Scientist: What surface does this nanobody cover on its target, the bacterial large ribosomal subunit protein uL18?

The target sequence is: MSRIKGTVDRPRMSVHRSNRQLYVQIIDDYSGKVITGASTLSEEMKKIDASTPQERARELGKLIASKASERKITKVAFDRKKFKYHGNLKALAEGAREGGLEF

The starting nanobody is: QVQLVESGGGSVQAGGSLRLSCAASGSRSIILMMGWFRQAPGKEREGVAALQTGSGTTYYANSVKGRFTVSLDNAKNTVYLQMNSLKPEDTALYYCAAATRFRGKFEDPEFYDYWGQGTQVTVSA

Colleague: It covers a helical face running from target E59 to S69, flanked by I48 and D49 and by E98 and G99. Charged and polar side chains surround the hydrophobic I48 and L63. The complexes are modelled, and every binding outcome is a prediction drawn from them rather than a measurement. Numbering is sequential along each chain, with no antibody scheme. Each variant is built on the best design so far, which we call the template.

Scientist: Compare the binder's R28->I + S29->N variant with the template: which is predicted to bind more tightly?

Colleague: The template, by far. In CDR1, R28 lies against target D49, forming a salt bridge and a backbone hydrogen bond, while S29 only grazes I48 and E59. Isoleucine cannot pair with an acid, but the variant has no reliable pose, and either mutation could be responsible.

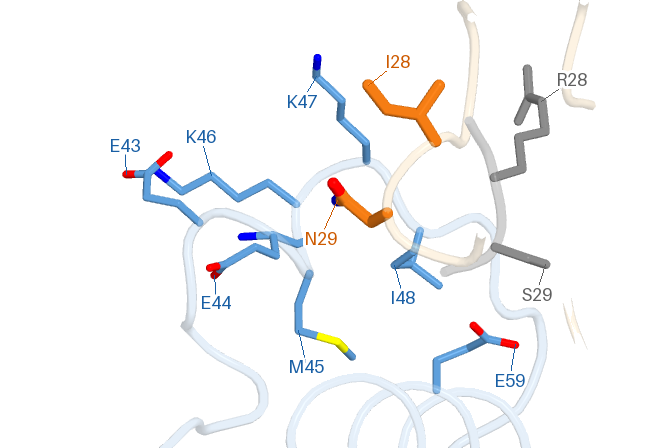
R28->I + S29->N near target K47, I48 and E59, with old side chains gray, new ones orange and target residues blue. Only one of the repeated predictions is pictured each time, with dashes for its possible hydrogen bonds; the discussion ignores those that don't recur across predictions.

Scientist: In what direction, if any, would I30->D + R101->K move binding?

Colleague: Sharply downward, in the prediction. Binder I30, in CDR1, nestles against target I48, K62 and L63, and R101, in CDR3, rests on E98. The variant's placement is uncertain, though burying an aspartate among hydrophobic groups would probably be costly.

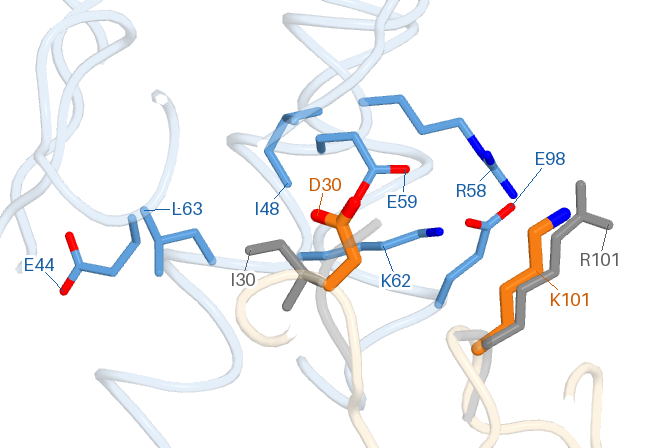
I30->D + R101->K with target I48, K62, L63 and E98.

Scientist: Is I30->F + T100->W a neutral change?

Colleague: No, it's predicted to be very detrimental, and no clear pose emerges. Both positions meet target K62 in the template, I30 by packing and CDR3's T100 through a hydrogen bond from its backbone. Two aromatic rings may crowd that spot.

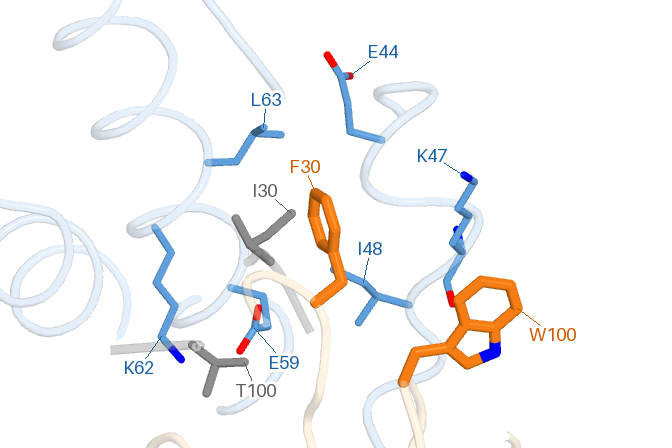
I30->F + T100->W with target I48, E59, K62 and L63.

Scientist: Does S27->N + R28->A + G54->A + F102->L make this a better binder?

Colleague: No, a much worse one is predicted. Binder S27 brushes target K47, G54 in CDR2 skims the helix, and F102 in CDR3 lies on G99. Alanine at 28 also gives up the salt bridge to D49. Without a dependable pose, the blame cannot be divided.

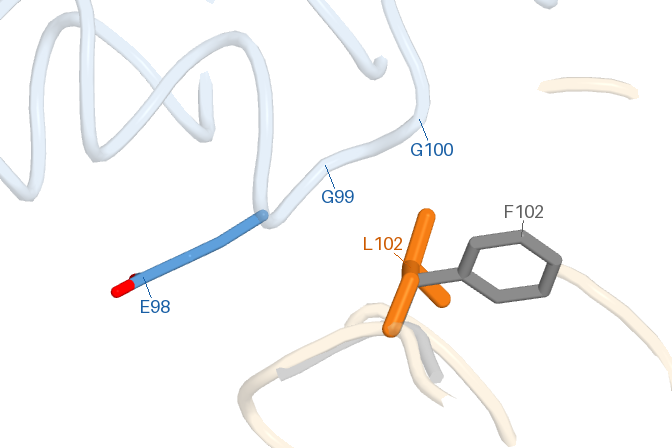
F102->L with target E98, G99 and G100.

Scientist: Which should bind more tightly, S29->R + G54->A + R101->F + F102->P or the template?

Colleague: The template, by a wide predicted margin. Its F102 makes a backbone-to-backbone hydrogen bond with target E98. Proline lacks an amide hydrogen and restricts the loop, so it might break that bond, but the variant's contacts are unresolved and the other mutations may matter too.

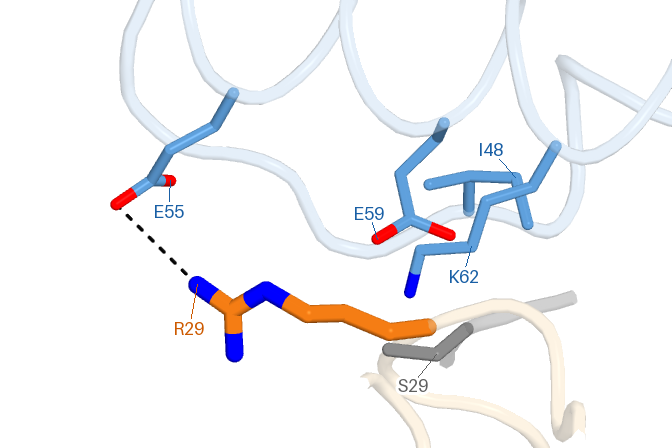
S29->R with target I48, E55, E59 and K62.

Scientist: Which way, if any, would I30->A move binding?

Colleague: Far downward, as computed, with no settled pose. Alanine is hydrophobic too, but presumably too short to fill the space isoleucine occupies among target I48, K62 and L63. Here the loss belongs to position 30 alone.

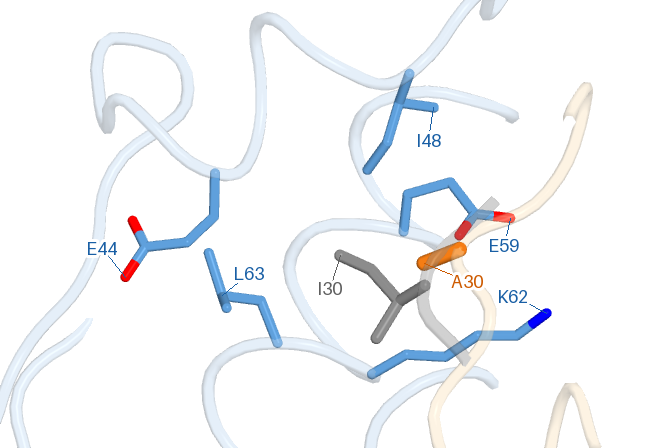
I30->A with target I48, E59, K62 and L63.

Scientist: Is S27->K + L32->T + T100->R + F102->W neutral for binding?

Colleague: No, the expected loss is large. Binder L32, in CDR1, leans on target K62 and G99. Threonine offers less hydrophobic surface, and arginine at 100 could bring a like charge near K62. These are only possibilities, since the variant cannot be placed reliably.

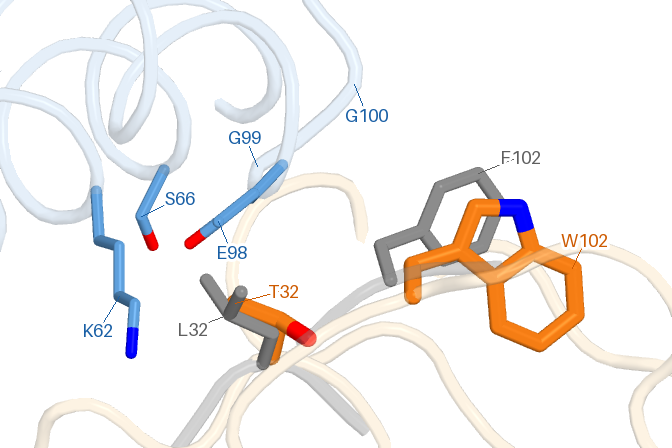
F102->W + L32->T with target K62, S66, E98 and G99.

Scientist: Does S55->E + R101->K improve the binder?

Colleague: No, it's predicted to be worse, though less drastically than the earlier variants. In CDR2, S55 sits against target S69, and its backbone hydrogen-bonds to S69 and K72. Glutamate may fit poorly there, or lysine may suit E98 less well than arginine; the uncertain pose cannot settle it.

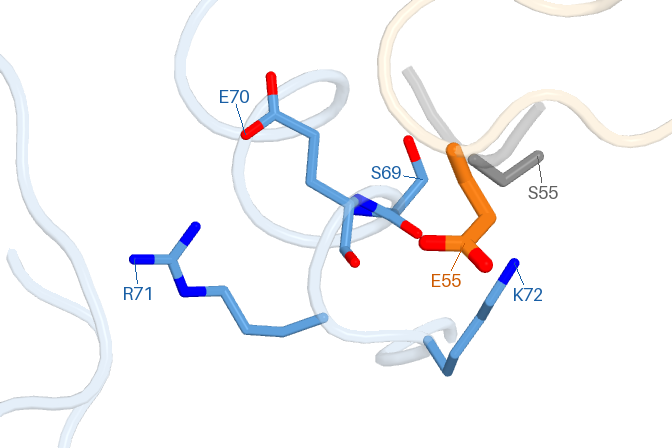
S55->E with target S69, E70 and K72.

Scientist: Between R28->H + G54->Y and the template, which binds more tightly?

Colleague: The prediction strongly favors the template. Histidine is shorter than arginine and mostly uncharged, a doubtful partner for target D49. Tyrosine adds a ring where glycine just clears S66, S69 and E70. Either could explain why no convincing pose appears.

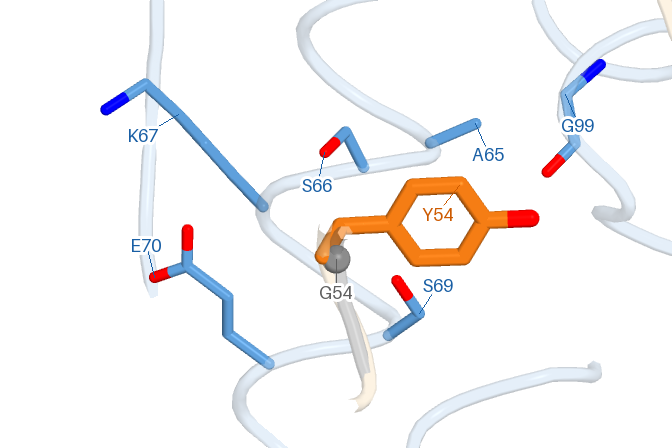
G54->Y with target S66, S69 and E70.

Scientist: In what direction, if any, would I30->P + R101->K take binding?

Colleague: Steeply downward in the model, which finds no trustworthy arrangement. Besides its packing, binder I30 hydrogen-bonds through its backbone to target E59. Proline cannot donate that bond, a plausible cause, although the lysine's effect isn't separated out.

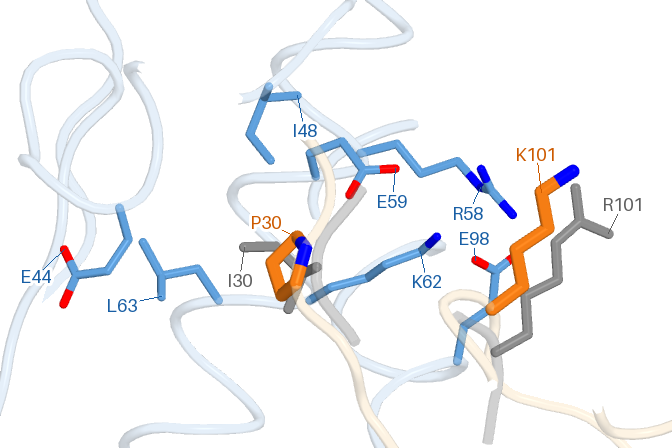
I30->P + R101->K with target I48, E59, K62 and E98.

Scientist: Is G54->N on its own neutral?

Colleague: No, it's computed to be highly detrimental. Glycine's faint contacts with target S66, S69 and E70 don't explain so large an effect, and the variant's pose is unclear. Perhaps there is no room for a side chain, or CDR2 needs a backbone shape that glycine adopts easily.

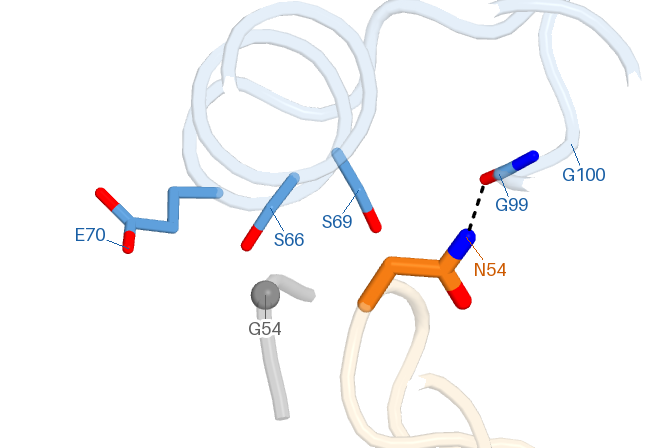
G54->N with target S66, S69, E70 and G99.

Scientist: Does R28->Q make a better binder?

Colleague: No, a far worse one by prediction, with no well-defined pose. Glutamine remains polar but lacks arginine's charge and reach, either of which may help this template hold CDR1 against target D49.

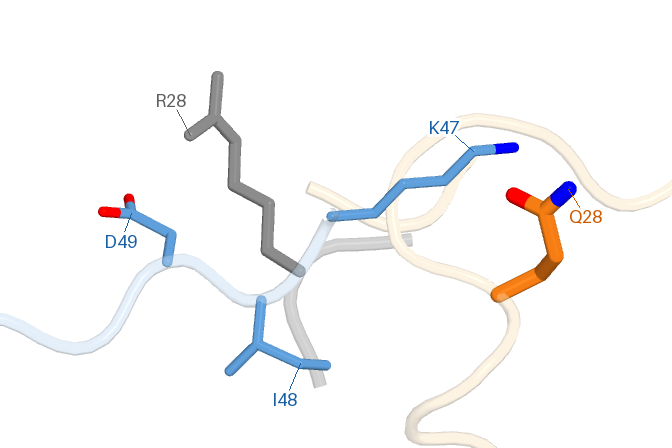
R28->Q with target K47, I48 and D49.

Scientist: Compare F102->L alone with the template: which binds more tightly?

Colleague: The variant is predicted to, and it becomes the template. Leucine keeps the backbone bond with target E98 and the packing on G99, perhaps fitting more comfortably than the ring. Elsewhere, binder R28 loses its packing and salt bridge with D49, so the contacts don't readily explain the gain. The same mutation appears in an earlier losing combination, which shows how a group can hide a useful change.

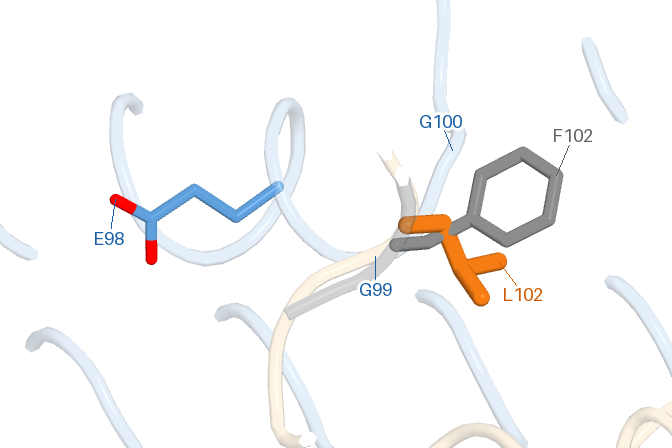
F102->L with target E98, G99 and G100.

Scientist: Which way, if any, would S29->V + Q52->R + T57->E + E110->S move binding?

Colleague: Upward, in the prediction, and all four are carried forward. Valine at 29 packs against target E59, which serine only grazes, and binder R28 gains packing and a backbone-to-backbone bond with D49. Position 52 loses its light touch on S69, and neither R52 and E57 in CDR2 nor S110 in CDR3 holds a steady contact. Valine may brace CDR1, but its contribution isn't isolated.

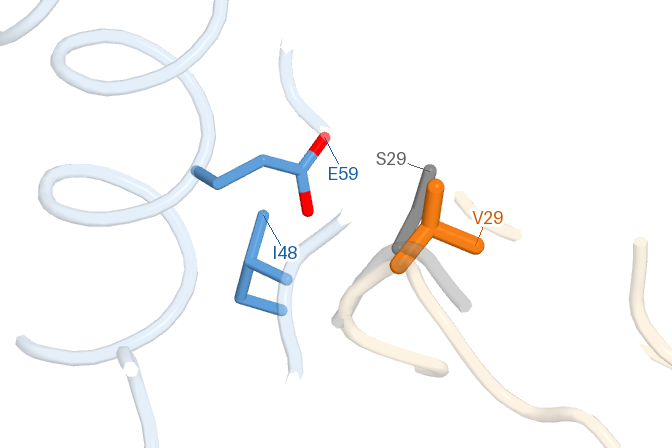
S29->V with target I48 and E59.

Scientist: Is S27->E a neutral change?

Colleague: Yes, predicted binding is about the same, so the template keeps serine. Like serine, glutamate at this CDR1 position merely brushes target K47. Opposite charges are close, yet no salt bridge forms in the model.

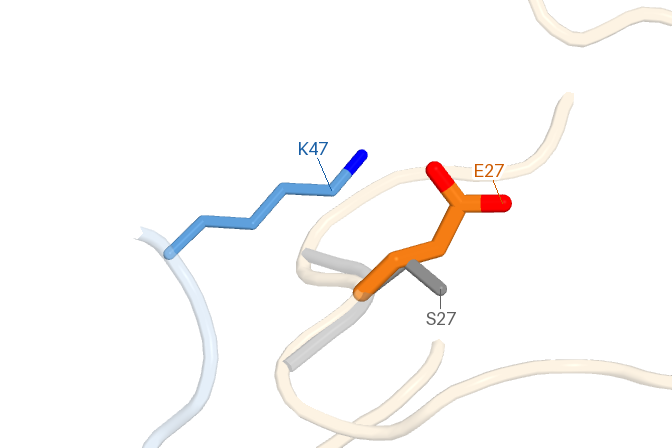
S27->E with target K47.

Scientist: Does S27->R + E107->D make this a better binder?

Colleague: Yes, it's predicted to, and both join the template. In place of serine's glancing contact with target K47, arginine makes a salt bridge with E55 and a hydrogen bond to the backbone of D49. Neighboring binder R28 adds packing on K47 and a further bond from its backbone to D49. Position 107, in CDR3, has no lasting contact before or after, so arginine is the likelier contributor, though untested alone.

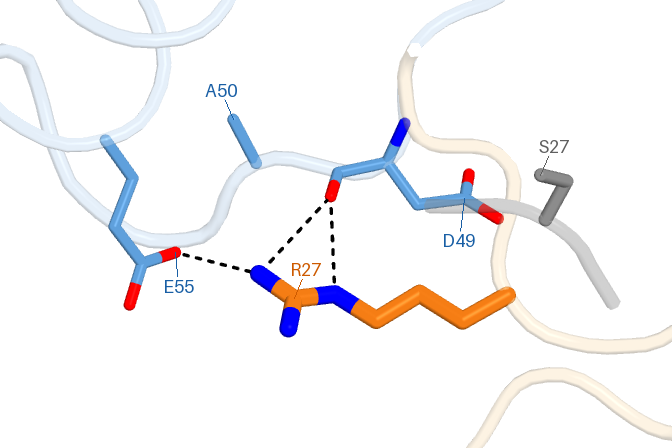
S27->R with target D49, A50 and E55.

Scientist: Which binds more tightly, L32->V or the template?

Colleague: The template, according to the prediction. Leucine rests against target K62 and G99, whereas valine scarcely reaches K62, E98 or G99. Being one carbon shorter, it probably leaves a gap.

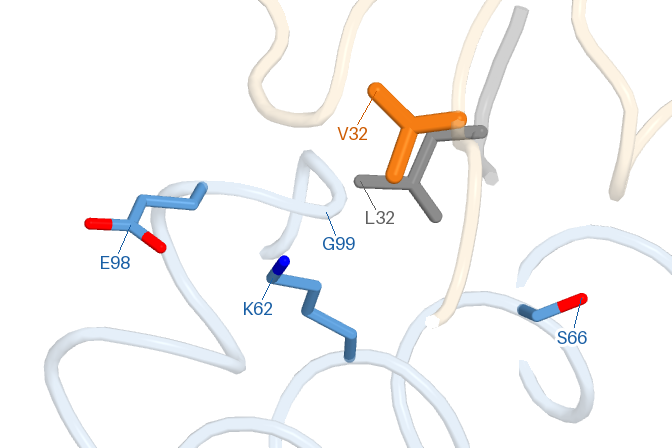
L32->V with target K62, E98 and G99.

Scientist: In what direction, if any, would S55->Y move binding?

Colleague: Downward, by a large predicted margin. Tyrosine retains serine's backbone bond and packing with target S69 and even adds packing on K72, so the contacts don't account for the loss. Accommodating the ring may strain CDR2.

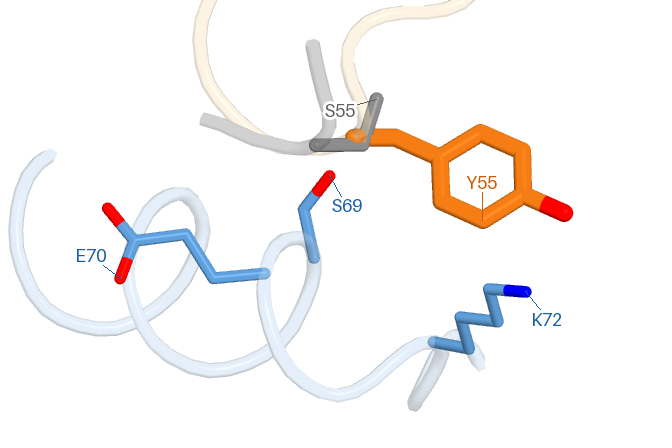
S55->Y with target S69, E70 and K72.

Scientist: Is R101->H + F111->Q neutral as far as binding goes?

Colleague: No, it's predicted to be beneficial, and both CDR3 mutations are kept. Histidine lies against target E98 just as arginine does, and position 111 has no persistent target contact with either side chain. The contacts reveal neither the reason nor which mutation matters.

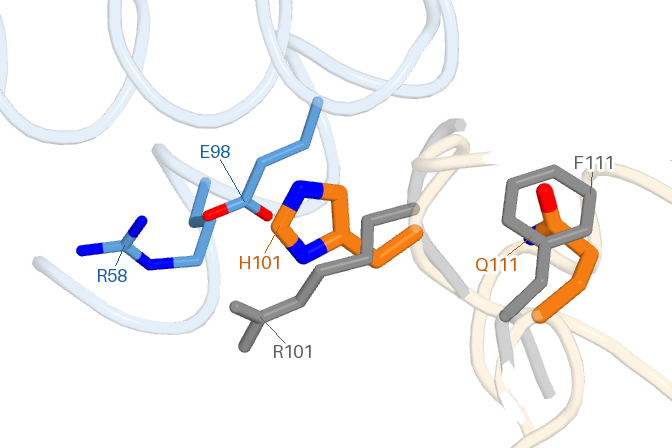
R101->H + F111->Q with target R58 and E98.

Scientist: Which design is best overall?

Colleague: That last variant, which has a confidently modelled interface and is predicted to bind far better than the start. It carries S27->R + S29->V + Q52->R + T57->E + R101->H + F102->L + E107->D + E110->S + F111->Q. In this complex, binder R52 also hydrogen-bonds to the backbone of target G99.

Its sequence is: QVQLVESGGGSVQAGGSLRLSCAASGRRVIILMMGWFRQAPGKEREGVAALRTGSGETYYANSVKGRFTVSLDNAKNTVYLQMNSLKPEDTALYYCAAATHLRGKFDDPSQYDYWGQGTQVTVSA

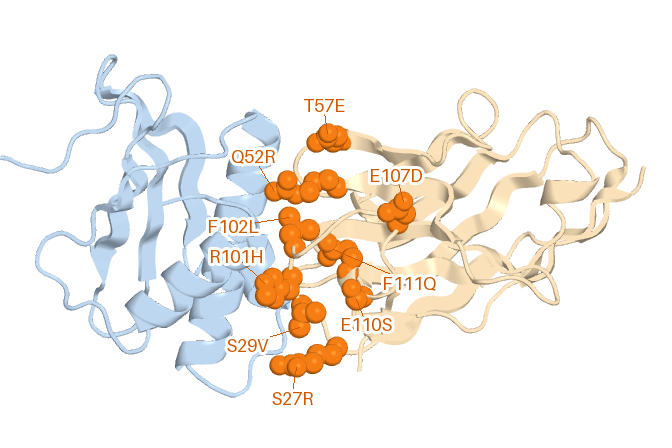
The whole final complex, with the target pale blue, the binder pale orange and side chains that differ from the start as orange spheres.

Scientist: So what does this target want from a binder?

Colleague: The predictions favor closely sized aliphatic side chains in CDR1: isoleucine at 30 against target I48, K62 and L63, and leucine at 32 against K62 and G99. Shortening either weakens predicted binding. They also favor arginine at 28 beside target D49, even though its starting salt bridge doesn't persist. Arginine at 27, reaching target E55, and valine at 29, on E59, belong to favored combinations.

In CDR2, the preference is for small residues along the target helix, glycine at 54 and serine at 55. In CDR3, the backbones of binder 100 and 102 bond to target K62 and E98 respectively, with leucine preferred over phenylalanine at 102 and histidine accepted at 101.

The predictions argue against replacing binder R28 or I30 and against enlarging 54 or 55. More tentatively, since the evidence comes from combined mutations, they discourage bulk at 100 and proline at 30 or 102, where the backbone itself bonds to the target.